Student: The target is the KorC repressor protein from Halopseudomonas xinjiangensis: MEIPPPYTPKQAYVPTVSLLPYDGGWQAPDREAVRAVLTKAKLDPRLASDFLGVSRKEVNRWTTGEGDVPFACWALLCWRAGVGFTEVWW
The starting antibody Fv, with each chain numbered sequentially, is: VH: QVQLVQSGAEVKKPGASVKVSCKASGYTLTSNSLSWVRQAPGQGLEWMGVIKKDGSTKYAQKLQGRVTMTTDTSTSTAYMELRSLRSDDTAVYYCARIDKLALDVWGQGTTVTVSS VL: DIQMTQSPSSLSASVGDRVTITCRASEDVGVYLSWYQQKPGKAPKLLIYALEALDTGVPSRFSGSGSGTDFTLTISSLQPEDFATYYCQQTKKGFTFGQGTKLEIK

Predicted complex (target, then binder):
Amino acid sequence: MEIPPPYTPKQAYVPTVSLLPYDGGWQAPDREAVRAVLTKAKLDPRLASDFLGVSRKEVNRWTTGEGDVPFACWALLCWRAGVGFTEVWW
Amino acid sequence: QVQLVQSGAEVKKPGASVKVSCKASGYTLTSNSLSWVRQAPGQGLEWMGVIKKDGSTKYAQKLQGRVTMTTDTSTSTAYMELRSLRSDDTAVYYCARIDKLALDVWGQGTTVTVSS
Amino acid sequence: DIQMTQSPSSLSASVGDRVTITCRASEDVGVYLSWYQQKPGKAPKLLIYALEALDTGVPSRFSGSGSGTDFTLTISSLQPEDFATYYCQQTKKGFTFGQGTKLEIK
Repeated sequence: MEIPPPYTPKQAYVPTVSLLPYDGGWQAPDREAVRAVLTKAKLDPRLASDFLGVSRKEVNRWTTGEGDVPFACWALLCWRAGVGFTEVWW
Repeated sequence: QVQLVQSGAEVKKPGASVKVSCKASGYTLTSNSLSWVRQAPGQGLEWMGVIKKDGSTKYAQKLQGRVTMTTDTSTSTAYMELRSLRSDDTAVYYCARIDKLALDVWGQGTTVTVSS
Repeated sequence: DIQMTQSPSSLSASVGDRVTITCRASEDVGVYLSWYQQKPGKAPKLLIYALEALDTGVPSRFSGSGSGTDFTLTISSLQPEDFATYYCQQTKKGFTFGQGTKLEIK
């Protein structure tokens, strides 16, 4: 029985700088990353607005690139989507 | 421009202490954490510790008890003191600014030679 | 402490070659991995932070990749100024370095 080789999780649609702590060099993701994380989290803009407690208009601004997603909203979306933030222990 | 300038070379005997200075310019010293790194001749880089923005410290386990890192905001200068020196503490000592969870700006290095 | 193991410890290559250097962490360090270049008699220079992000002014022939515990620095077309020693570093828990990889001209 052959076991498939371990695979590295894909990070192509989530820039690694968007996974830094806010005070550790965090940069907001682009609209493509926002769309990808929303899809992975199984959220459309209406469901995302309910999940985050923000307007659908604000969520739509993020998905079109008209505004940056705030850090706290992004962290919650990543958490919901299973995209890991790693805690710094120093 | 952001710059870290370190104190000059030191020659010490075993059992003595050394205190290396690292003067920051082009940014506010306490806006970033600062790390100290050393490199013995012909060897790799060895992390020594960090002094955080709030003044708290974390040291490499190997050096715990022998090292103290401090800052003086009035002179924009960081210090690393290593006590009870041994011959294997002979190294170049670097200070480096932490930004983006990496060491983005390095001092020029300070050679410390410990010889009997 | 998180141990960082680089391979190879040295390699020889020619100008124009594609070079890869690997780094393995003893535990998951997430994206908190950086790469440095050091030339003899000089302080190290940051190349890559956050696993894949190039520091300002670093040529695009340098790239970082990997995940969790296994990381790679790639130089796509080696230039004469790239002969140096390279270090990986994790910054999740302490700031431990790999032992270095010396890249020499063939």

Tutor: All structures and binding outcomes here are computed, and none has been checked by experiment.

Student: Heavy-chain H:K100 grazes the target's G24 and G25, and light-chain L:G30 grazes its T86. Before I order H:K100→Y + L:G30→D, does it hurt predicted binding?

Tutor: Yes, badly. No reliable bound structure emerges, so contacts cannot explain why. The starting design remains the current lead.

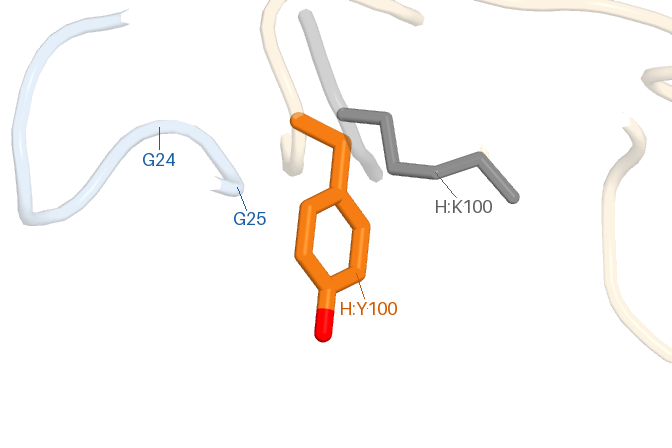
H:K100→Y near G24 and G25, with the old side chain gray, the new one orange and target residues blue. In every panel, a dashed line is a polar contact in that particular model; the text follows the consensus of the predictions, so the two can differ.

Student: H:D99 in CDR-H3 has no stable contact, and L:K92 in CDR-L3 forms a backbone hydrogen bond with W89. Will H:D99→F + L:K92→N engage the target more strongly?

Tutor: Yes, more strongly in the prediction, and both swaps carry forward. The binder repositions: H:F99 lies against G24 and G25, L:N92 hydrogen-bonds to T86, and H:K100 gains a backbone bond to G24. Glycines leave backbone exposed, which may suit a flat ring, though either swap could be responsible.

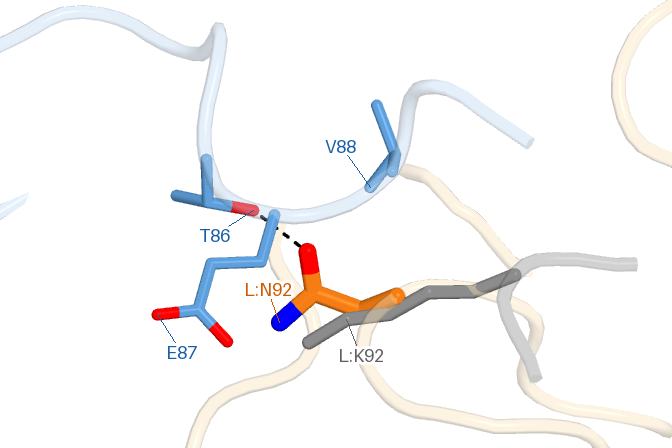
L:K92→N beside T86, E87 and V88.

Student: H:S33 skims W90, L:T91 skims V88 and W90, and L:G30 now lacks a lasting contact. Would H:S33→P + L:G30→F + L:T91→Q be an upgrade?

Tutor: No, the predictions call it a wash, so the current lead stays. H:P33 meets W90 and L:F30 reaches Q11, L19 and G84, while L:Q91 only brushes V88. Extra contact evidently need not bring a gain.

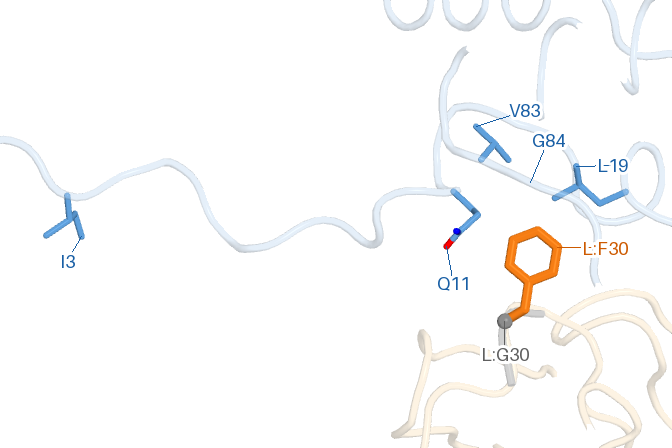
L:G30→F with I3, Q11, L19, V83 and G84.

Student: H:L101 rests against L20, P21 and W90. L:Y32 contacts L19 and hydrogen-bonds to its backbone. Does H:L101→F + L:Y32→M reduce binding?

Tutor: Yes, it reduces predicted binding. Both new side chains find nonpolar contacts around P21, but the binder shifts, losing H:K53's salt bridge to D23 and H:K100's bond to G24. Methionine also lacks tyrosine's hydroxyl, so lost polar anchors may be the cost.

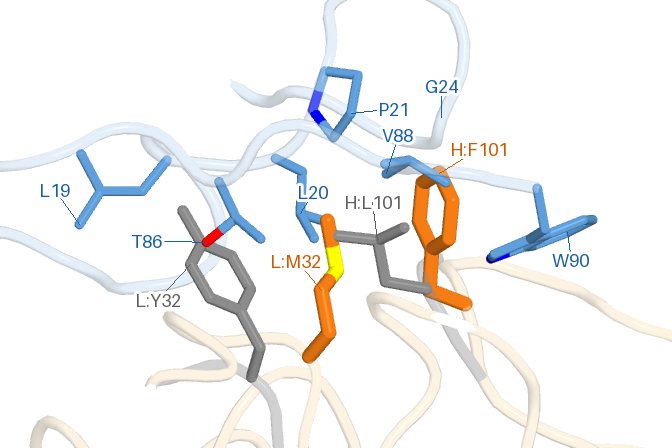
H:L101→F + L:Y32→M among L19, L20, P21, G24, T86, V88 and W90.

Student: L:G30 is still unengaged, L:T91 skims V88 and W90, and L:G94 skims W90. Does L:G30→F + L:T91→Q + L:G94→L hurt binding?

Tutor: No, it is predicted to help, and this becomes the current lead. L:F30 covers G82, V83, G84 and T86, L:Q91's backbone hydrogen-bonds to W90, and L:L94 sits against that tryptophan. Replacing glycines probably buries more nonpolar surface. The first two swaps were neutral alongside H:S33→P, so leucine may help or proline may have hindered.

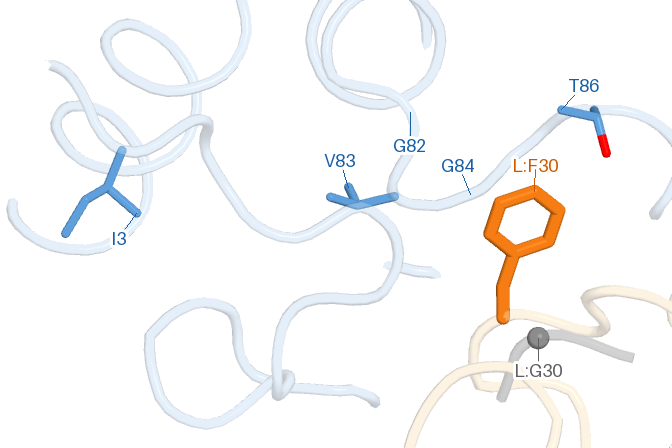
L:G30→F with I3, G82, V83, G84 and T86.

Student: H:L101 touches L20, P21, V88 and W90, while L:D28 has no regular partner. Will H:L101→F + L:D28→I bind more strongly?

Tutor: No, less strongly in the prediction. H:F101 keeps similar neighbors, trading V88 for W89, and L:I28 stays unengaged. A rigid ring may fit less well than leucine, but the contacts don't settle it.

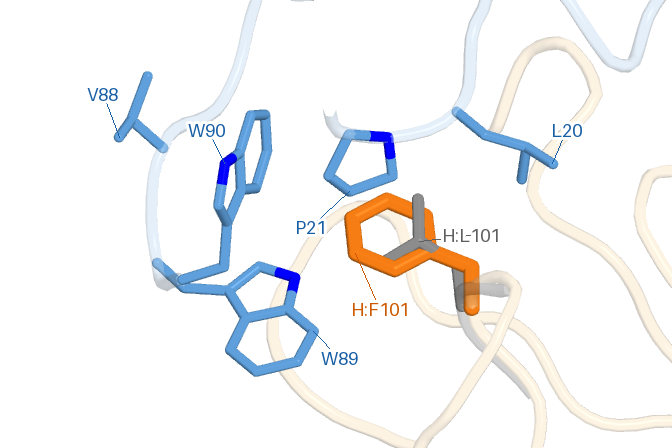
H:L101→F with L20, P21, V88, W89 and W90.

Student: L:E52 in CDR-L2 touches T16, and L:L94 and L:F95 both touch W90. Would L:E52→V + L:L94→I + L:F95→Y be an upgrade?

Tutor: No, a predicted downgrade. Those contacts persist, and L:Y95 adds V88 and a hydrogen bond to W90. However, H:L101 and L:Q91 lose their hold on W90, suggesting a poorer fit around it.

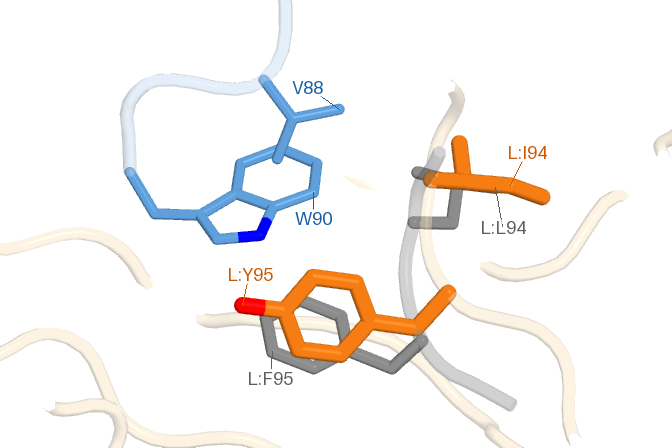
L:F95→Y + L:L94→I beside V88 and W90.

Student: H:L101 contacts L20, P21, V88 and W90; L:V31 contacts Q11, T16 and L19; framework L:Y49 contacts L20. Does H:L101→R + L:V31→P + L:Y49→L reduce binding?

Tutor: Yes, predicted binding falls sharply. The binder moves, H:R101 retains only P21, L:P31 loses Q11, and L:L49 hardly reaches L20. A charge on this hydrophobic patch is one plausible cause.

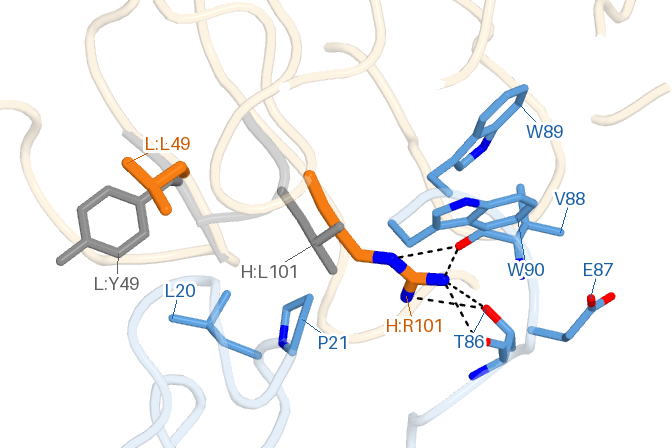
H:L101→R + L:Y49→L with L20, P21 and T86 through W90.

Student: H:L103 in CDR-H3 makes no stable target contact. Before I order H:L103→M, does it hurt binding?

Tutor: No, it helps in the prediction and joins the current lead. Methionine doesn't engage the target either, and L:Q91's bond to W90 disappears, so contacts don't explain the gain. It might act through the antibody's internal packing.

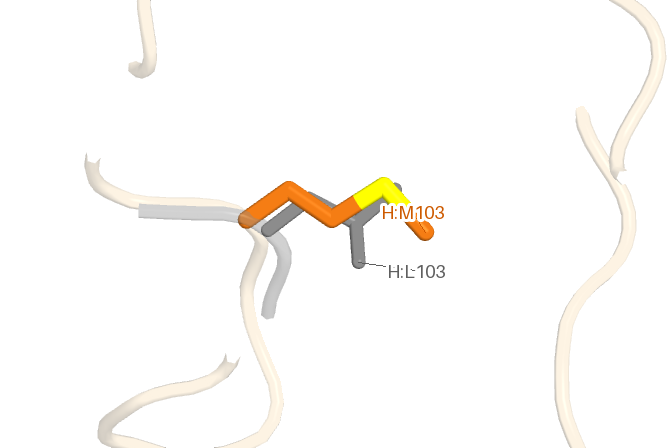
H:L103→M, with no target residue close enough to draw.

Student: L:E52 now hydrogen-bonds to Y13 and touches Y13 and T16. L:N92 brushes T86, E87 and W89. Will L:E52→D + L:N92→Y bind more strongly?

Tutor: No, far less strongly by prediction. L:D52 bonds to T16 but loses Y13, perhaps because aspartate is shorter. L:Y92 bonds to T86 and meets E87 and V88, yet its bulk may disturb neighbors: L:F30 leaves T86 and H:L101 leaves W89.

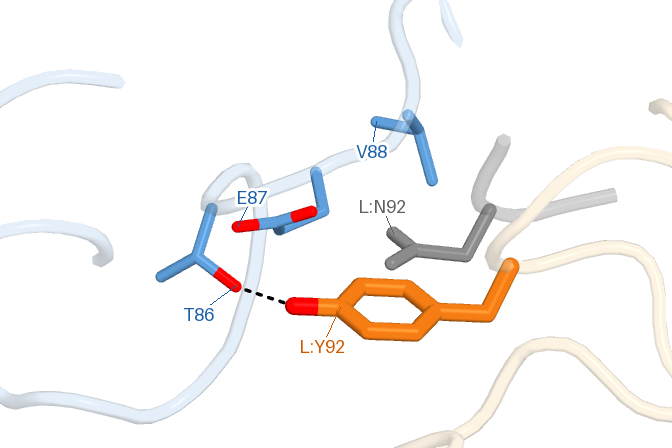
L:N92→Y beside T86, E87 and V88.

Student: H:F99 covers G24 and G25, L:E52 holds Y13 and T16, and L:L94 touches W89. Would H:F99→Y + L:E52→F + L:L94→F be an upgrade?

Tutor: No, a large predicted downgrade. H:Y99 keeps both glycines, but L:F52 loses Y13, L:F94 moves to W90, and L:Y32 loses its bond to F85's backbone. The light-chain swaps look likelier culprits, though neither is isolated.

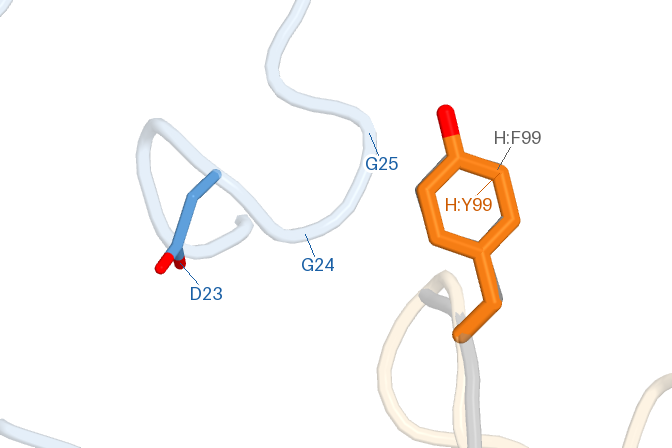
H:F99→Y near D23, G24 and G25, with the old binder laid onto the new pose.

Student: H:F99 covers the glycines; H:L101 contacts L20, P21, W89 and W90; L:N92 brushes T86, E87 and W89. Does H:F99→D + H:L101→T + L:N92→P reduce binding?

Tutor: Yes, predicted binding drops steeply. H:D99 only grazes D23 and G24, H:T101 loses both tryptophans, and L:P92 makes only glancing contact. Small polar side chains probably leave this surface poorly covered.

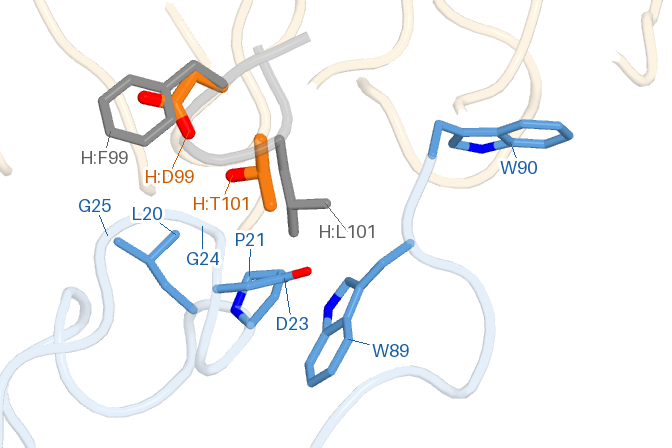
H:L101→T + H:F99→D with L20, P21, D23, G24, G25, W89 and W90.

Student: L:L94 sits against W89. Does L:L94→W alone hurt binding?

Tutor: Yes, severely in the prediction. L:W94 meets W90 instead, and H:L101 trades W89 for V88. This lone swap suggests that a large ring upsets the arrangement around the target's tryptophans.

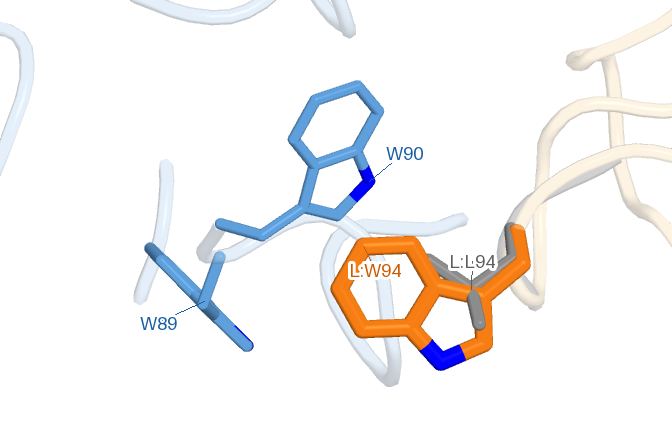
L:L94→W beside W89 and W90.

Student: H:F99 lies on the glycines, H:L101 spans L20, P21 and both tryptophans, and L:L94 touches W89. Will H:F99→D + H:L101→V + L:L94→P bind more strongly?

Tutor: No, the predicted binding is much weaker. H:D99 disengages, H:V101 exchanges the tryptophans for V88, L:P94 only skims W90, and H:K100's bond to G24 goes. Valine is hydrophobic, so reach may matter as well as polarity.

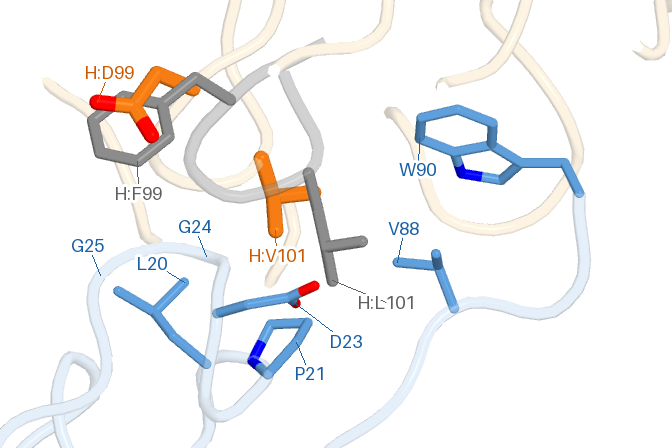
H:L101→V + H:F99→D with L20, P21, D23, G24, G25, V88 and W90.

Student: L:Y32 hydrogen-bonds to the backbones of L19 and F85 and touches L19 and G84. L:N92 brushes T86, E87 and W89. Would L:Y32→V + L:N92→R be an upgrade?

Tutor: No, a predicted downgrade. L:V32 merely grazes T86, L:R92 grazes V88, and the binder shifts, losing bonds to G24 and Y13. Valine probably cannot replace tyrosine's bridge between the two target segments.

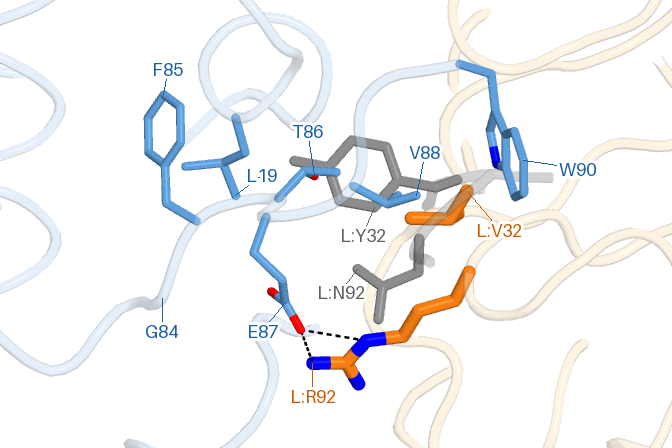
L:Y32→V + L:N92→R with L19, G84 through V88, and W90.

Student: H:L101 contacts L20, P21 and both tryptophans, and L:Y32 bridges L19 and F85. Does H:L101→F + L:Y32→S reduce binding?

Tutor: Yes, greatly in the prediction. The binder resettles, H:F101 trades the tryptophans for T86 and V88, and L:S32 loses steady contact. Serine has a hydroxyl but presumably lacks the reach to use it.

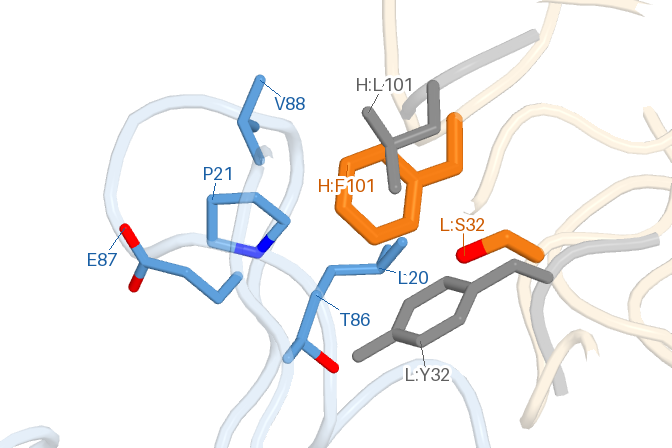
H:L101→F + L:Y32→S with L20, P21, T86, E87 and V88, with the old binder laid onto the new pose.

Student: H:K53 forms a salt bridge with D23, H:K100 touches L20 and bonds backbone to backbone with G24, and L:Q91's backbone bonds to W89. Does H:K53→H + H:K100→V + L:Q91→L hurt binding?

Tutor: Yes, predicted binding suffers badly, and no trustworthy complex emerges. Histidine is shorter and usually uncharged, so it could forfeit the salt bridge, but no structure confirms that.

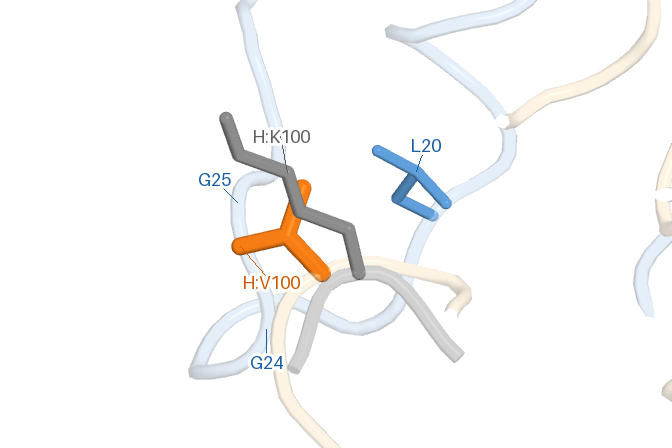
H:K100→V near L20, G24 and G25, with the variant laid onto the earlier design's pose.

Student: Which design comes out best?

Tutor: The one carrying H:D99→F + H:L103→M + L:G30→F + L:T91→Q + L:K92→N + L:G94→L. It is predicted to bind far better than the start, with a confidently modelled interface: VH: QVQLVQSGAEVKKPGASVKVSCKASGYTLTSNSLSWVRQAPGQGLEWMGVIKKDGSTKYAQKLQGRVTMTTDTSTSTAYMELRSLRSDDTAVYYCARIFKLAMDVWGQGTTVTVSS VL: DIQMTQSPSSLSASVGDRVTITCRASEDVFVYLSWYQQKPGKAPKLLIYALEALDTGVPSRFSGSGSGTDFTLTISSLQPEDFATYYCQQQNKLFTFGQGTKLEIK

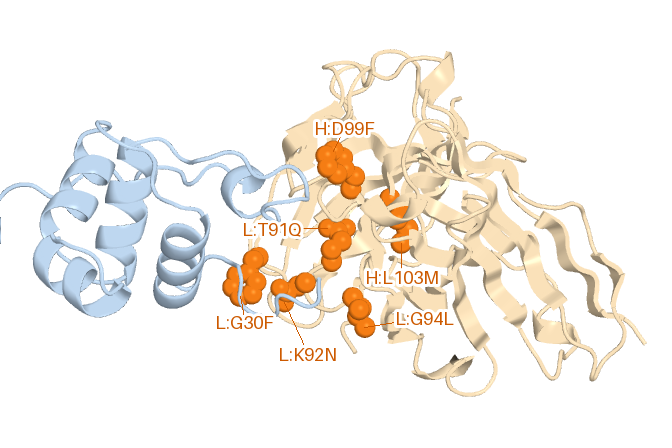
The final complex, with the target pale blue, the binder pale orange and side chains that differ from the start as orange spheres.

Student: What does this target want from a binder?

Tutor: The predictions favor well-fitted hydrophobic cover held by polar anchors. Leucine at H:101 spans L20, P21, W89 and W90, while leucine at L:94 and phenylalanine at L:95 meet W89. Flat rings at H:99 and L:30 cover the glycine-rich loops around G24 and G84. Tyrosine at L:32 links the L19 and F85 backbones, glutamate at L:52 reaches Y13, and the lysines at H:53 and H:100 hold D23 and G24. Methionine is favored at H:103 despite lying off the interface.

The predictions disfavor tryptophan at L:94. Less certainly, since these swaps came in groups, they argue against ringed, shorter or charged residues at H:101, and against replacing L:Y32, L:E52, L:N92 or those two lysines.